Client: My target is methylmalonyl-CoA epimerase from the Bacteroidota/Chlorobiota group, and its site mixes greasy side chains with acids and bases. How does a minibinder cover the former while satisfying the latter?

Target: MIRLEHIGIAVRDARAVATLYEQLLGHGPYKAETVEREGVRTHFIQAGTAKLELLEALGPDSPVAKYLERRGEGLHHLAFEVDDIHAEMQRLRDLGFTPLSDEPRPGADGKLIFFLHPKQTHGVLVEFCQSVDAGS

Starting binder: NEYWELLASAARQPKLLFAGGDTTKKEFEEFKRKALEYADEKEAEAKREGNKDLLEAVKDYRKMIDEYERAYKKFNGDR

Modelled complex:
């Protein structure tokens, strides 16, 4: 089973955009995470079984700031949750895709992740993820 | 734990490096320089503490940086 897990959205003003989504969805962000070394703050909004991730830059040298400068606000990446990420990675290789890592890697929130480059997907960075059970 | 945090920090880099598909060579080289400095710092920390798990994580971290450089060259940079 493949499910939309989150949509990443690059934003110039996370407070303004969070207010917009509070109006559209009836609730605002439930969490924010700052990673100073990466120059990004992420705000998480529940959208049914998926999440919205509002990505704001912590300064002009942030990669998110450079993304905003070149592309403006809007869709940054899509993430799909899969039941077996190793099988999914191999399936995509068999179809001719080249993932950005040799194997799935540990990401945030106890998940394994990998990505496909926008040149392979008509311009959208695509993430695949799987939750890792503690103590298997 | 700190091993997951180190690896997770590297695993998240494609969101920053590859979204939009137009990261420049200068931007990639700056990422690589900072990432390798961080890897060196964590390696020194692990050696001082006798932390074999952190040493292994640093090896994986460097491998991920190499993977991202290969991807950069394939999709963003050289022909």
């Amino acid at each position: 089973m493949i499910r939309l897990e989150h949509i990443g959205i690059a934003v110039r003003d996370a407070r303004a955009v969070a207010t917009l989504y509070e109006q559209l969805l009836g609730h605002g962000p439930y969490k924010a995470e700052t990673v100073e070394r990466e120059g990004v703050r992420t705000h998480f909004i529940q959208a049914g079984t998926a999440k919205l991730e509002l990505l704001e830059a912590l300064g002009p040298d942030s990669p998110v700031a450079k993304y905003l400068e070149r592309r403006g606000e809007g869709l940054h990446h899509l993430a799909f949750e899969v039941d077996d990420i190793h099988a999914e990675m191999q399936r995509l290789r068999d179809l001719g895709f080249t993932p950005l890592s040799d194997e799935p890697r540990p990401g945030a929130d106890g998940k394994l992740i990998f990505f496909l480059h926008p040149k392979q997907t008509h311009g959208v960075l695509v993430e695949f993820c799987q939750s890792v059970d503690a103590g298997s | 734990n700190e091993y997951w945090e180190l690896l997770a920090s590297a695993a998240r880099q494609p969101k920053l490096l590859f979204a939009g598909g137009d990261t420049t060579k200068k931007e990639f080289e700056e990422f690589k320089r900072k990432a390798l400095e961080y890897a060196d710092e964590k390696e020194a920390e692990a050696k001082r503490e006798g932390n074999k798990d952190l040493l292994e994580a640093v090896k994986d971290y460097r491998k991920m940086i190499d993977e991202y450089e290969r991807a950069y060259k394939k999709f963003n940079g050289d022909r």

Consultant: Let's take it step by step. All structures here are modelled, and every verdict on binding is a prediction from those models, not a measurement.

Client: Suppose someone swaps in L7M and F75L. Is that an upgrade?

Consultant: No, a large predicted downgrade. Binder Met7 still rests on target Pro106, but Leu75 keeps only target His117 and Gln120, giving up Thr98, Leu100 and a backbone hydrogen bond to Lys119. The broad ring may matter, though the substitutions aren't separated.

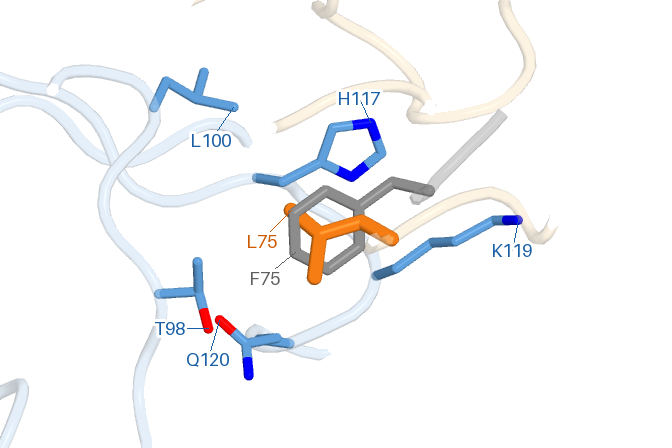
F75L near target Thr98, Leu100, His117, Lys119 and Gln120, with the old side chain gray, the new orange and target residues blue. Only one of the repeated predictions is pictured each time, with dashes for its possible hydrogen bonds; the text goes by what most predictions agree on, which may be fewer bonds.

Client: With M64R, does the binder hold on more firmly?

Consultant: No, far less firmly in the prediction. Binder Met64, in the third helix, lies against target Arg105. Arginine might bring repulsion, but the variant has no reliable placement to check.

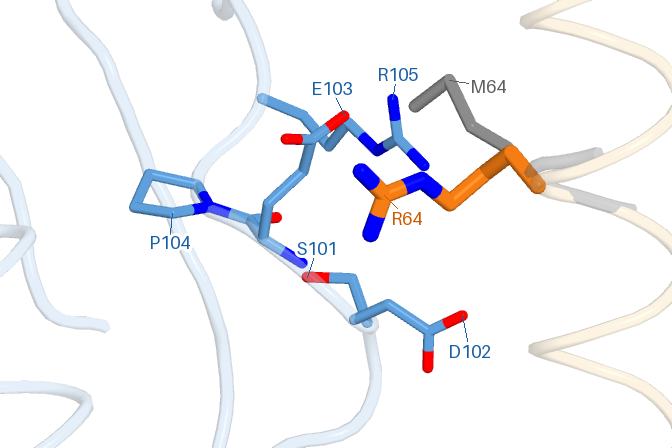
M64R overlaid on the earlier pose, near target Asp102 and Arg105.

Client: How does binding shift, if at all, with L7F and E67V?

Consultant: Predicted binding shifts sharply downward, and the docking becomes uncertain. Valine cannot reproduce binder Glu67's salt bridge to target Arg105, while Phe7 adds bulk where leucine meets target Pro106. Either could be responsible.

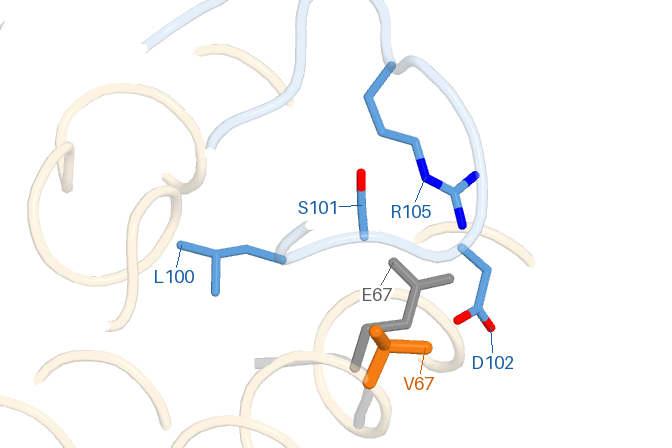
E67V overlaid on the earlier pose, near target Ser101, Asp102 and Arg105.

Client: Does the R12A and Y38W variant bind more tightly than the best design so far?

Consultant: No, it's predicted to bind far less tightly, with no dependable pose. Alanine removes binder Arg12's salt bridge to target Glu38, and tryptophan enlarges the ring lying against target Arg37. I can't apportion the loss.

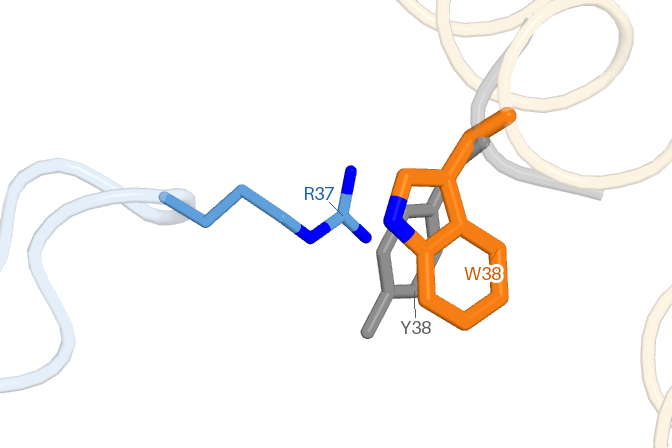
Y38W overlaid on the earlier pose, beside target Arg37.

Client: Would P14Y be an upgrade?

Consultant: More of a wash, as modelled. Binder Tyr14 keeps proline's contact with target Phe115 and reaches Leu100, but binder Gln13 and Lys15 lose polar contacts. These may cancel, and the starting design remains our base.

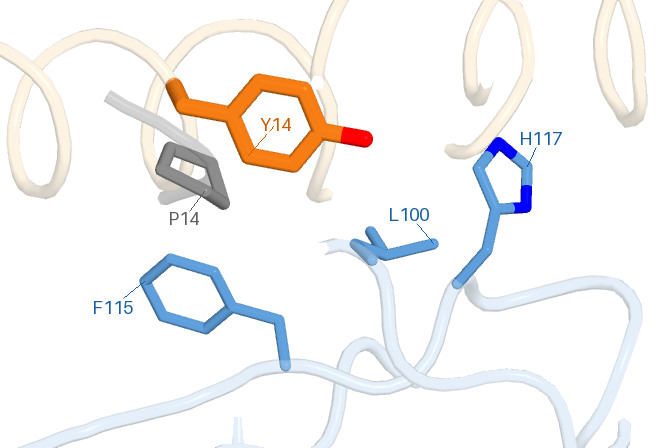
P14Y beside target Leu100, Phe115 and His117.

Client: Would A8L give a firmer hold?

Consultant: No, the expected hold is weaker. Binder Ala8, in the first helix, sits against target Gly107; leucine meets Ala108 instead. A small side chain probably fits closer to this backbone.

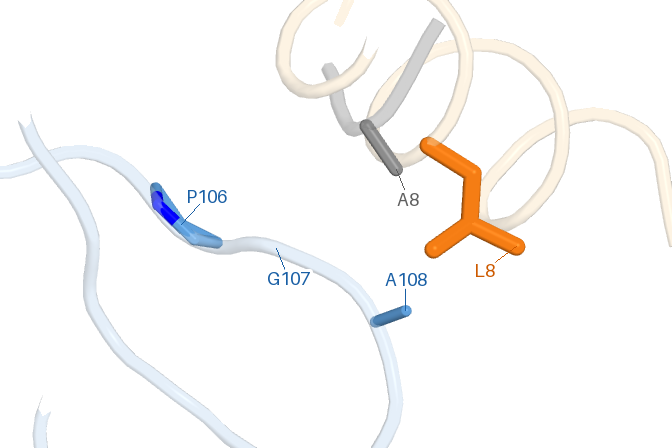
A8L beside target Pro106, Gly107 and Ala108.

Client: Which way does binding move with A11Q and K15I?

Consultant: Upward in the prediction, making this the best design so far. Binder Gln11 keeps alanine's contact with target Ile113 and adds a hydrogen bond to Arg105's backbone. Binder Ile15 gives up lysine's salt bridges to target Glu53 and Glu127 but keeps His77 and Phe115 and adds Leu125. Burying hydrocarbon may cost less than burying charge, though the credit belongs to the pair.

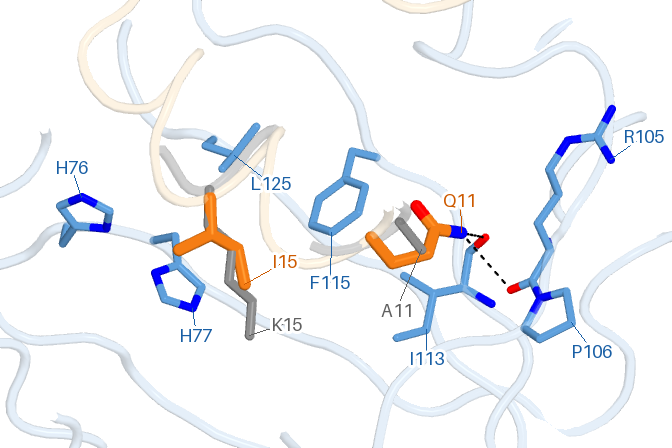
K15I and A11Q among target His77, Arg105, Ile113, Phe115 and Leu125.

Client: On that base, do F18K and K63Q tighten binding?

Consultant: No, predicted binding is far looser, and the pose is unresolved. Glutamine removes binder Lys63's charge near target Arg105, which seems harmless. I suspect the loss of binder Phe18's ring against target Leu100 and His117, but it isn't isolated.

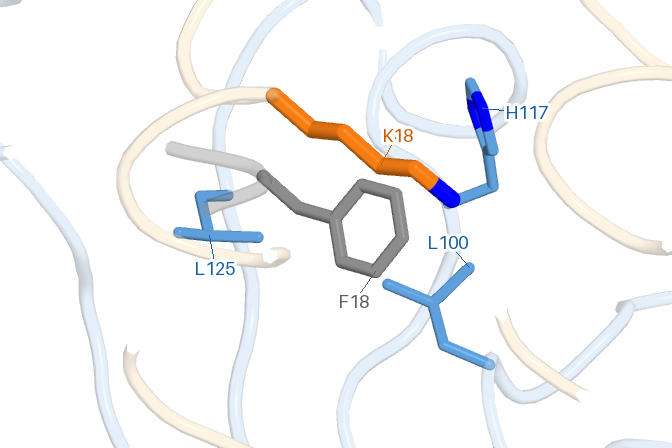
F18K near target Leu100, His117 and Leu125.

Client: Suppose we swap in L16A and A19G. An upgrade?

Consultant: No, a major downgrade in the model. Binder Ala16 keeps target Pro63 but loses Glu38 and Val40. In the binder's loop, Gly19 only grazes target Tyr67 and His76, where alanine's methyl nestles. Both remove nonpolar surface, and glycine may also loosen the loop.

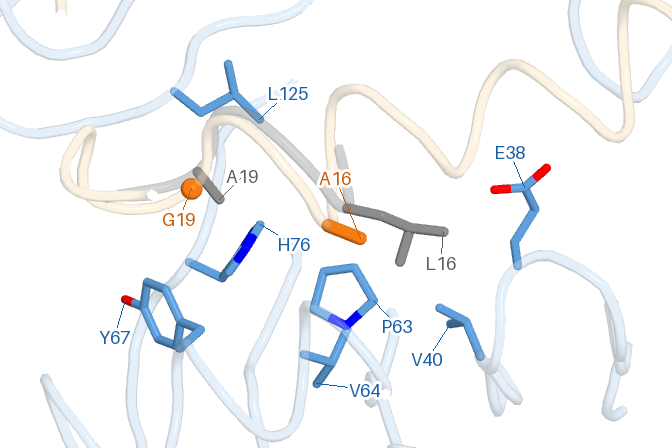
L16A and A19G near target Glu38, Val40, Pro63, Tyr67 and His76.

Client: Does E67H grip more firmly?

Consultant: No, the computed grip is weaker. Binder His67 touches target Leu100, Ser101 and Asp102, but lacks glutamate's bridge to Arg105 and hydrogen bond to Asp102's backbone. Binder Arg70 also loses its bridge to target Asp102. Although binder Asp60 now pairs with target Arg105, that apparently doesn't compensate.

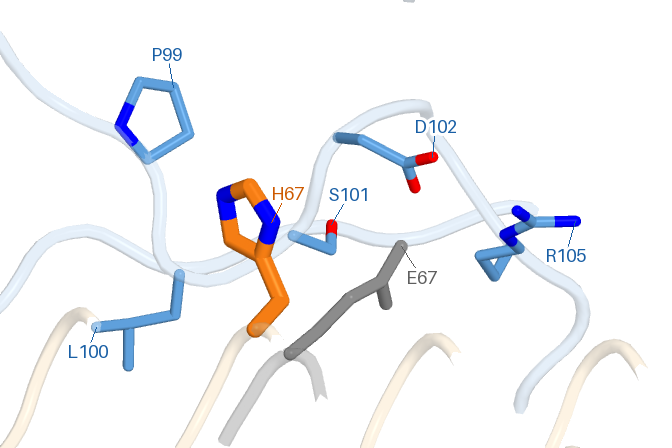
E67H beside target Leu100, Ser101, Asp102 and Arg105.

Client: How does binding shift with L16A and M64R together?

Consultant: It is predicted to stay about level, so neither is kept. Binder Ala16 again retains only target Pro63, while Arg64 lies along target Arg105 and hydrogen-bonds to Pro106's backbone. Arginine's earlier cost therefore depends on context, and simple repulsion can't explain it. This also casts suspicion on A19G in the previous pairing, unless Arg64 is offsetting a loss here.

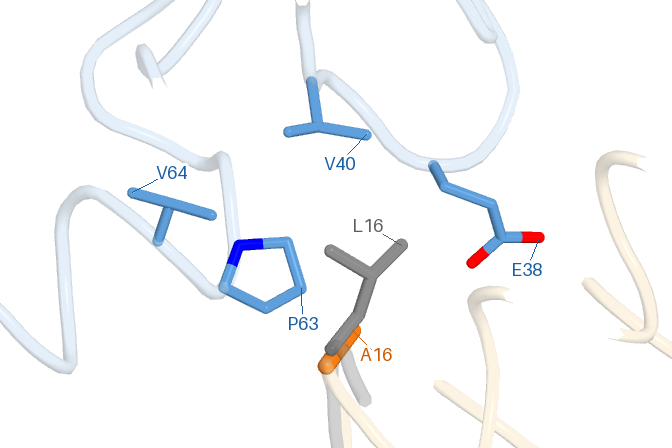
L16A near target Glu38, Val40, Pro63 and Val64.

Client: Is D60L tighter than the best design so far?

Consultant: Yes, it's predicted to be tighter, and we carry it forward. Binder Asp60, in the third helix, has no lasting partner, whereas leucine settles against target Arg105 and Pro106. Proline's ring and arginine's hydrocarbon stem plausibly offer it a nonpolar seat.

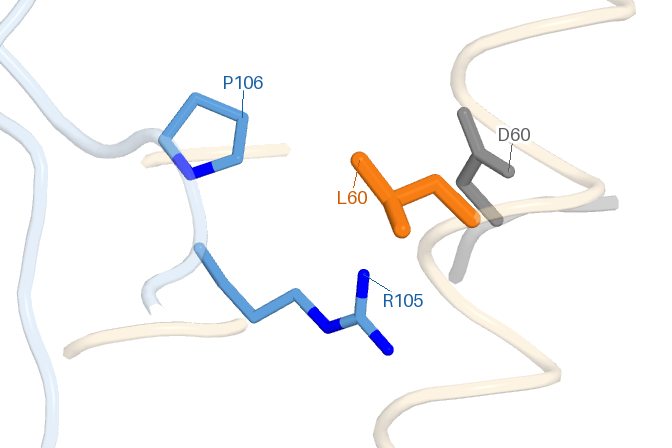
D60L beside target Arg105 and Pro106.

Client: Would swapping in K34R be an upgrade?

Consultant: A predicted wash, so lysine stays. Binder Lys34, in the second helix, makes no consistent contact. Arginine hydrogen-bonds to target Arg37's backbone, but binder Lys63 and Phe75 lose some packing, perhaps cancelling the gain.

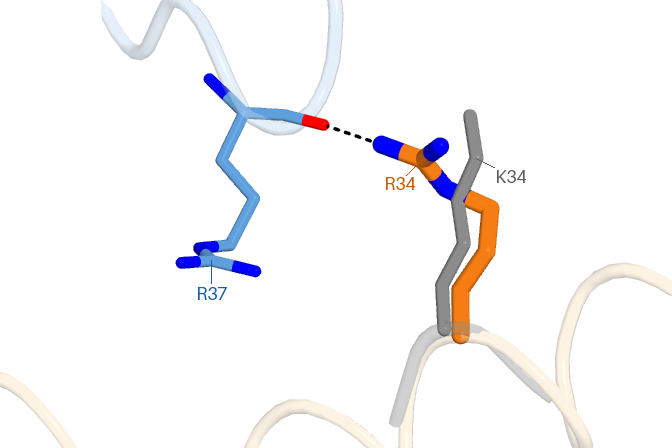
K34R beside target Arg37.

Client: Do Q11H and L60T make the hold firmer?

Consultant: Yes, firmer in the model, and this becomes the best design so far. Binder His11 trades glutamine's hydrogen bonds to the backbone of target Arg105 and Pro106 for bonds to Ala108's backbone and Glu127, while still touching Ile113. Binder Thr60 merely brushes the patch leucine covers. That points to histidine's compact, polar ring, though neither substitution appears alone.

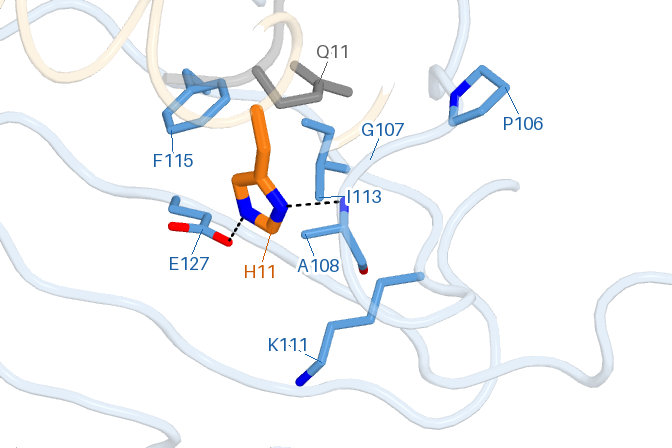
Q11H among target Gly107, Ala108, Ile113 and Glu127.

Client: What shift comes with A10L and A19I?

Consultant: A steep downward one is predicted. Binder Ala10 skims target Pro106 and Ile113, and leucine finds no stable partner. Binder Ile19 keeps target Tyr67, His76 and Leu125, but the binder moves, and its His11 loses the bond to target Ala108. Extra bulk at either position may displace it.

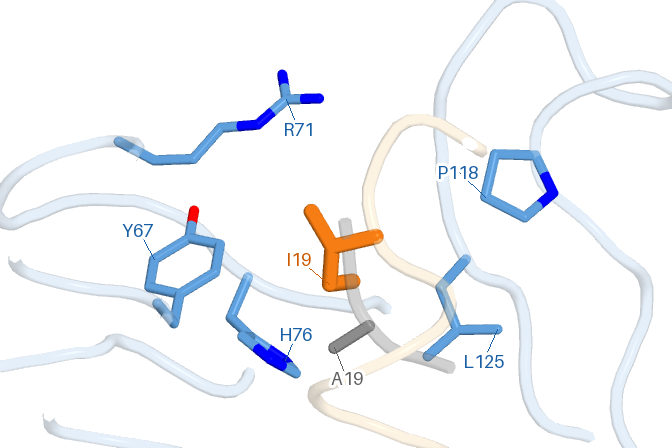
A19I beside target Tyr67, His76 and Leu125.

Client: Does L16F bind more tightly?

Consultant: No, much less tightly by prediction. Binder Phe16 adds target Val40 and Val64 to leucine's Glu38 and Pro63. However, binder Ser9 loses its hydrogen bond to target Glu38, and binder His11 its bond to target Ala108. The ring may nudge the first helix out of place.

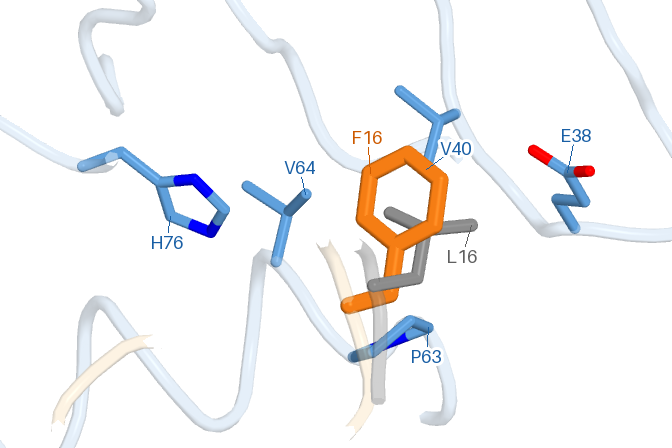
L16F among target Glu38, Val40, Pro63 and Val64.

Client: Suppose someone swaps in A10S and K63R. Is that an upgrade?

Consultant: No, a modelled downgrade. Binder Ser10 gains a hydrogen bond to target Pro106's backbone. Binder Arg63 bridges to target Asp102 while remaining, like lysine, near the positive Arg105. The new contacts don't explain the loss.

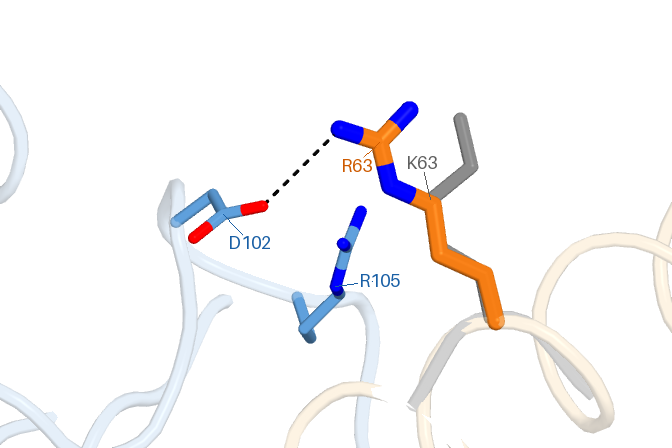
K63R beside target Asp102 and Arg105.

Client: Which design comes out best overall?

Consultant: The one carrying A11H, K15I and D60T relative to the start. Its predicted binding is far better, and its interface is modelled with confidence.

Final binder: NEYWELLASAHRQPILLFAGGDTTKKEFEEFKRKALEYADEKEAEAKREGNKDLLEAVKTYRKMIDEYERAYKKFNGDR

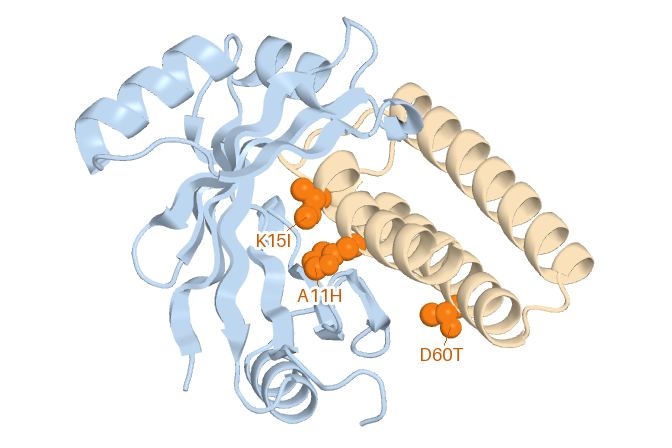
The final complex, with the target pale blue, the binder pale orange and side chains differing from the start as orange spheres.

Client: So what does this target want from a binder?

Consultant: The predictions favor a first helix with histidine at 11, bonding to target Ala108 and Glu127, and isoleucine at 15, against target His77, Phe115 and Leu125. They favor leucine at binder 16 and small alanines at 8, 10 and 19. Binder Phe18 and Phe75 cover target Leu100 and His117, while binder Arg12 and Glu67 pair with target Glu38 and Arg105, respectively. At binder 60, leucine beats aspartate, and threonine serves alongside His11.

The models disfavor extra bulk at binder 8 or 16 and histidine in place of Glu67. More tentatively, since these come from paired substitutions, avoid resizing Ala19 or removing those phenylalanines or Arg12. Added contacts seem to help only when the existing fit survives.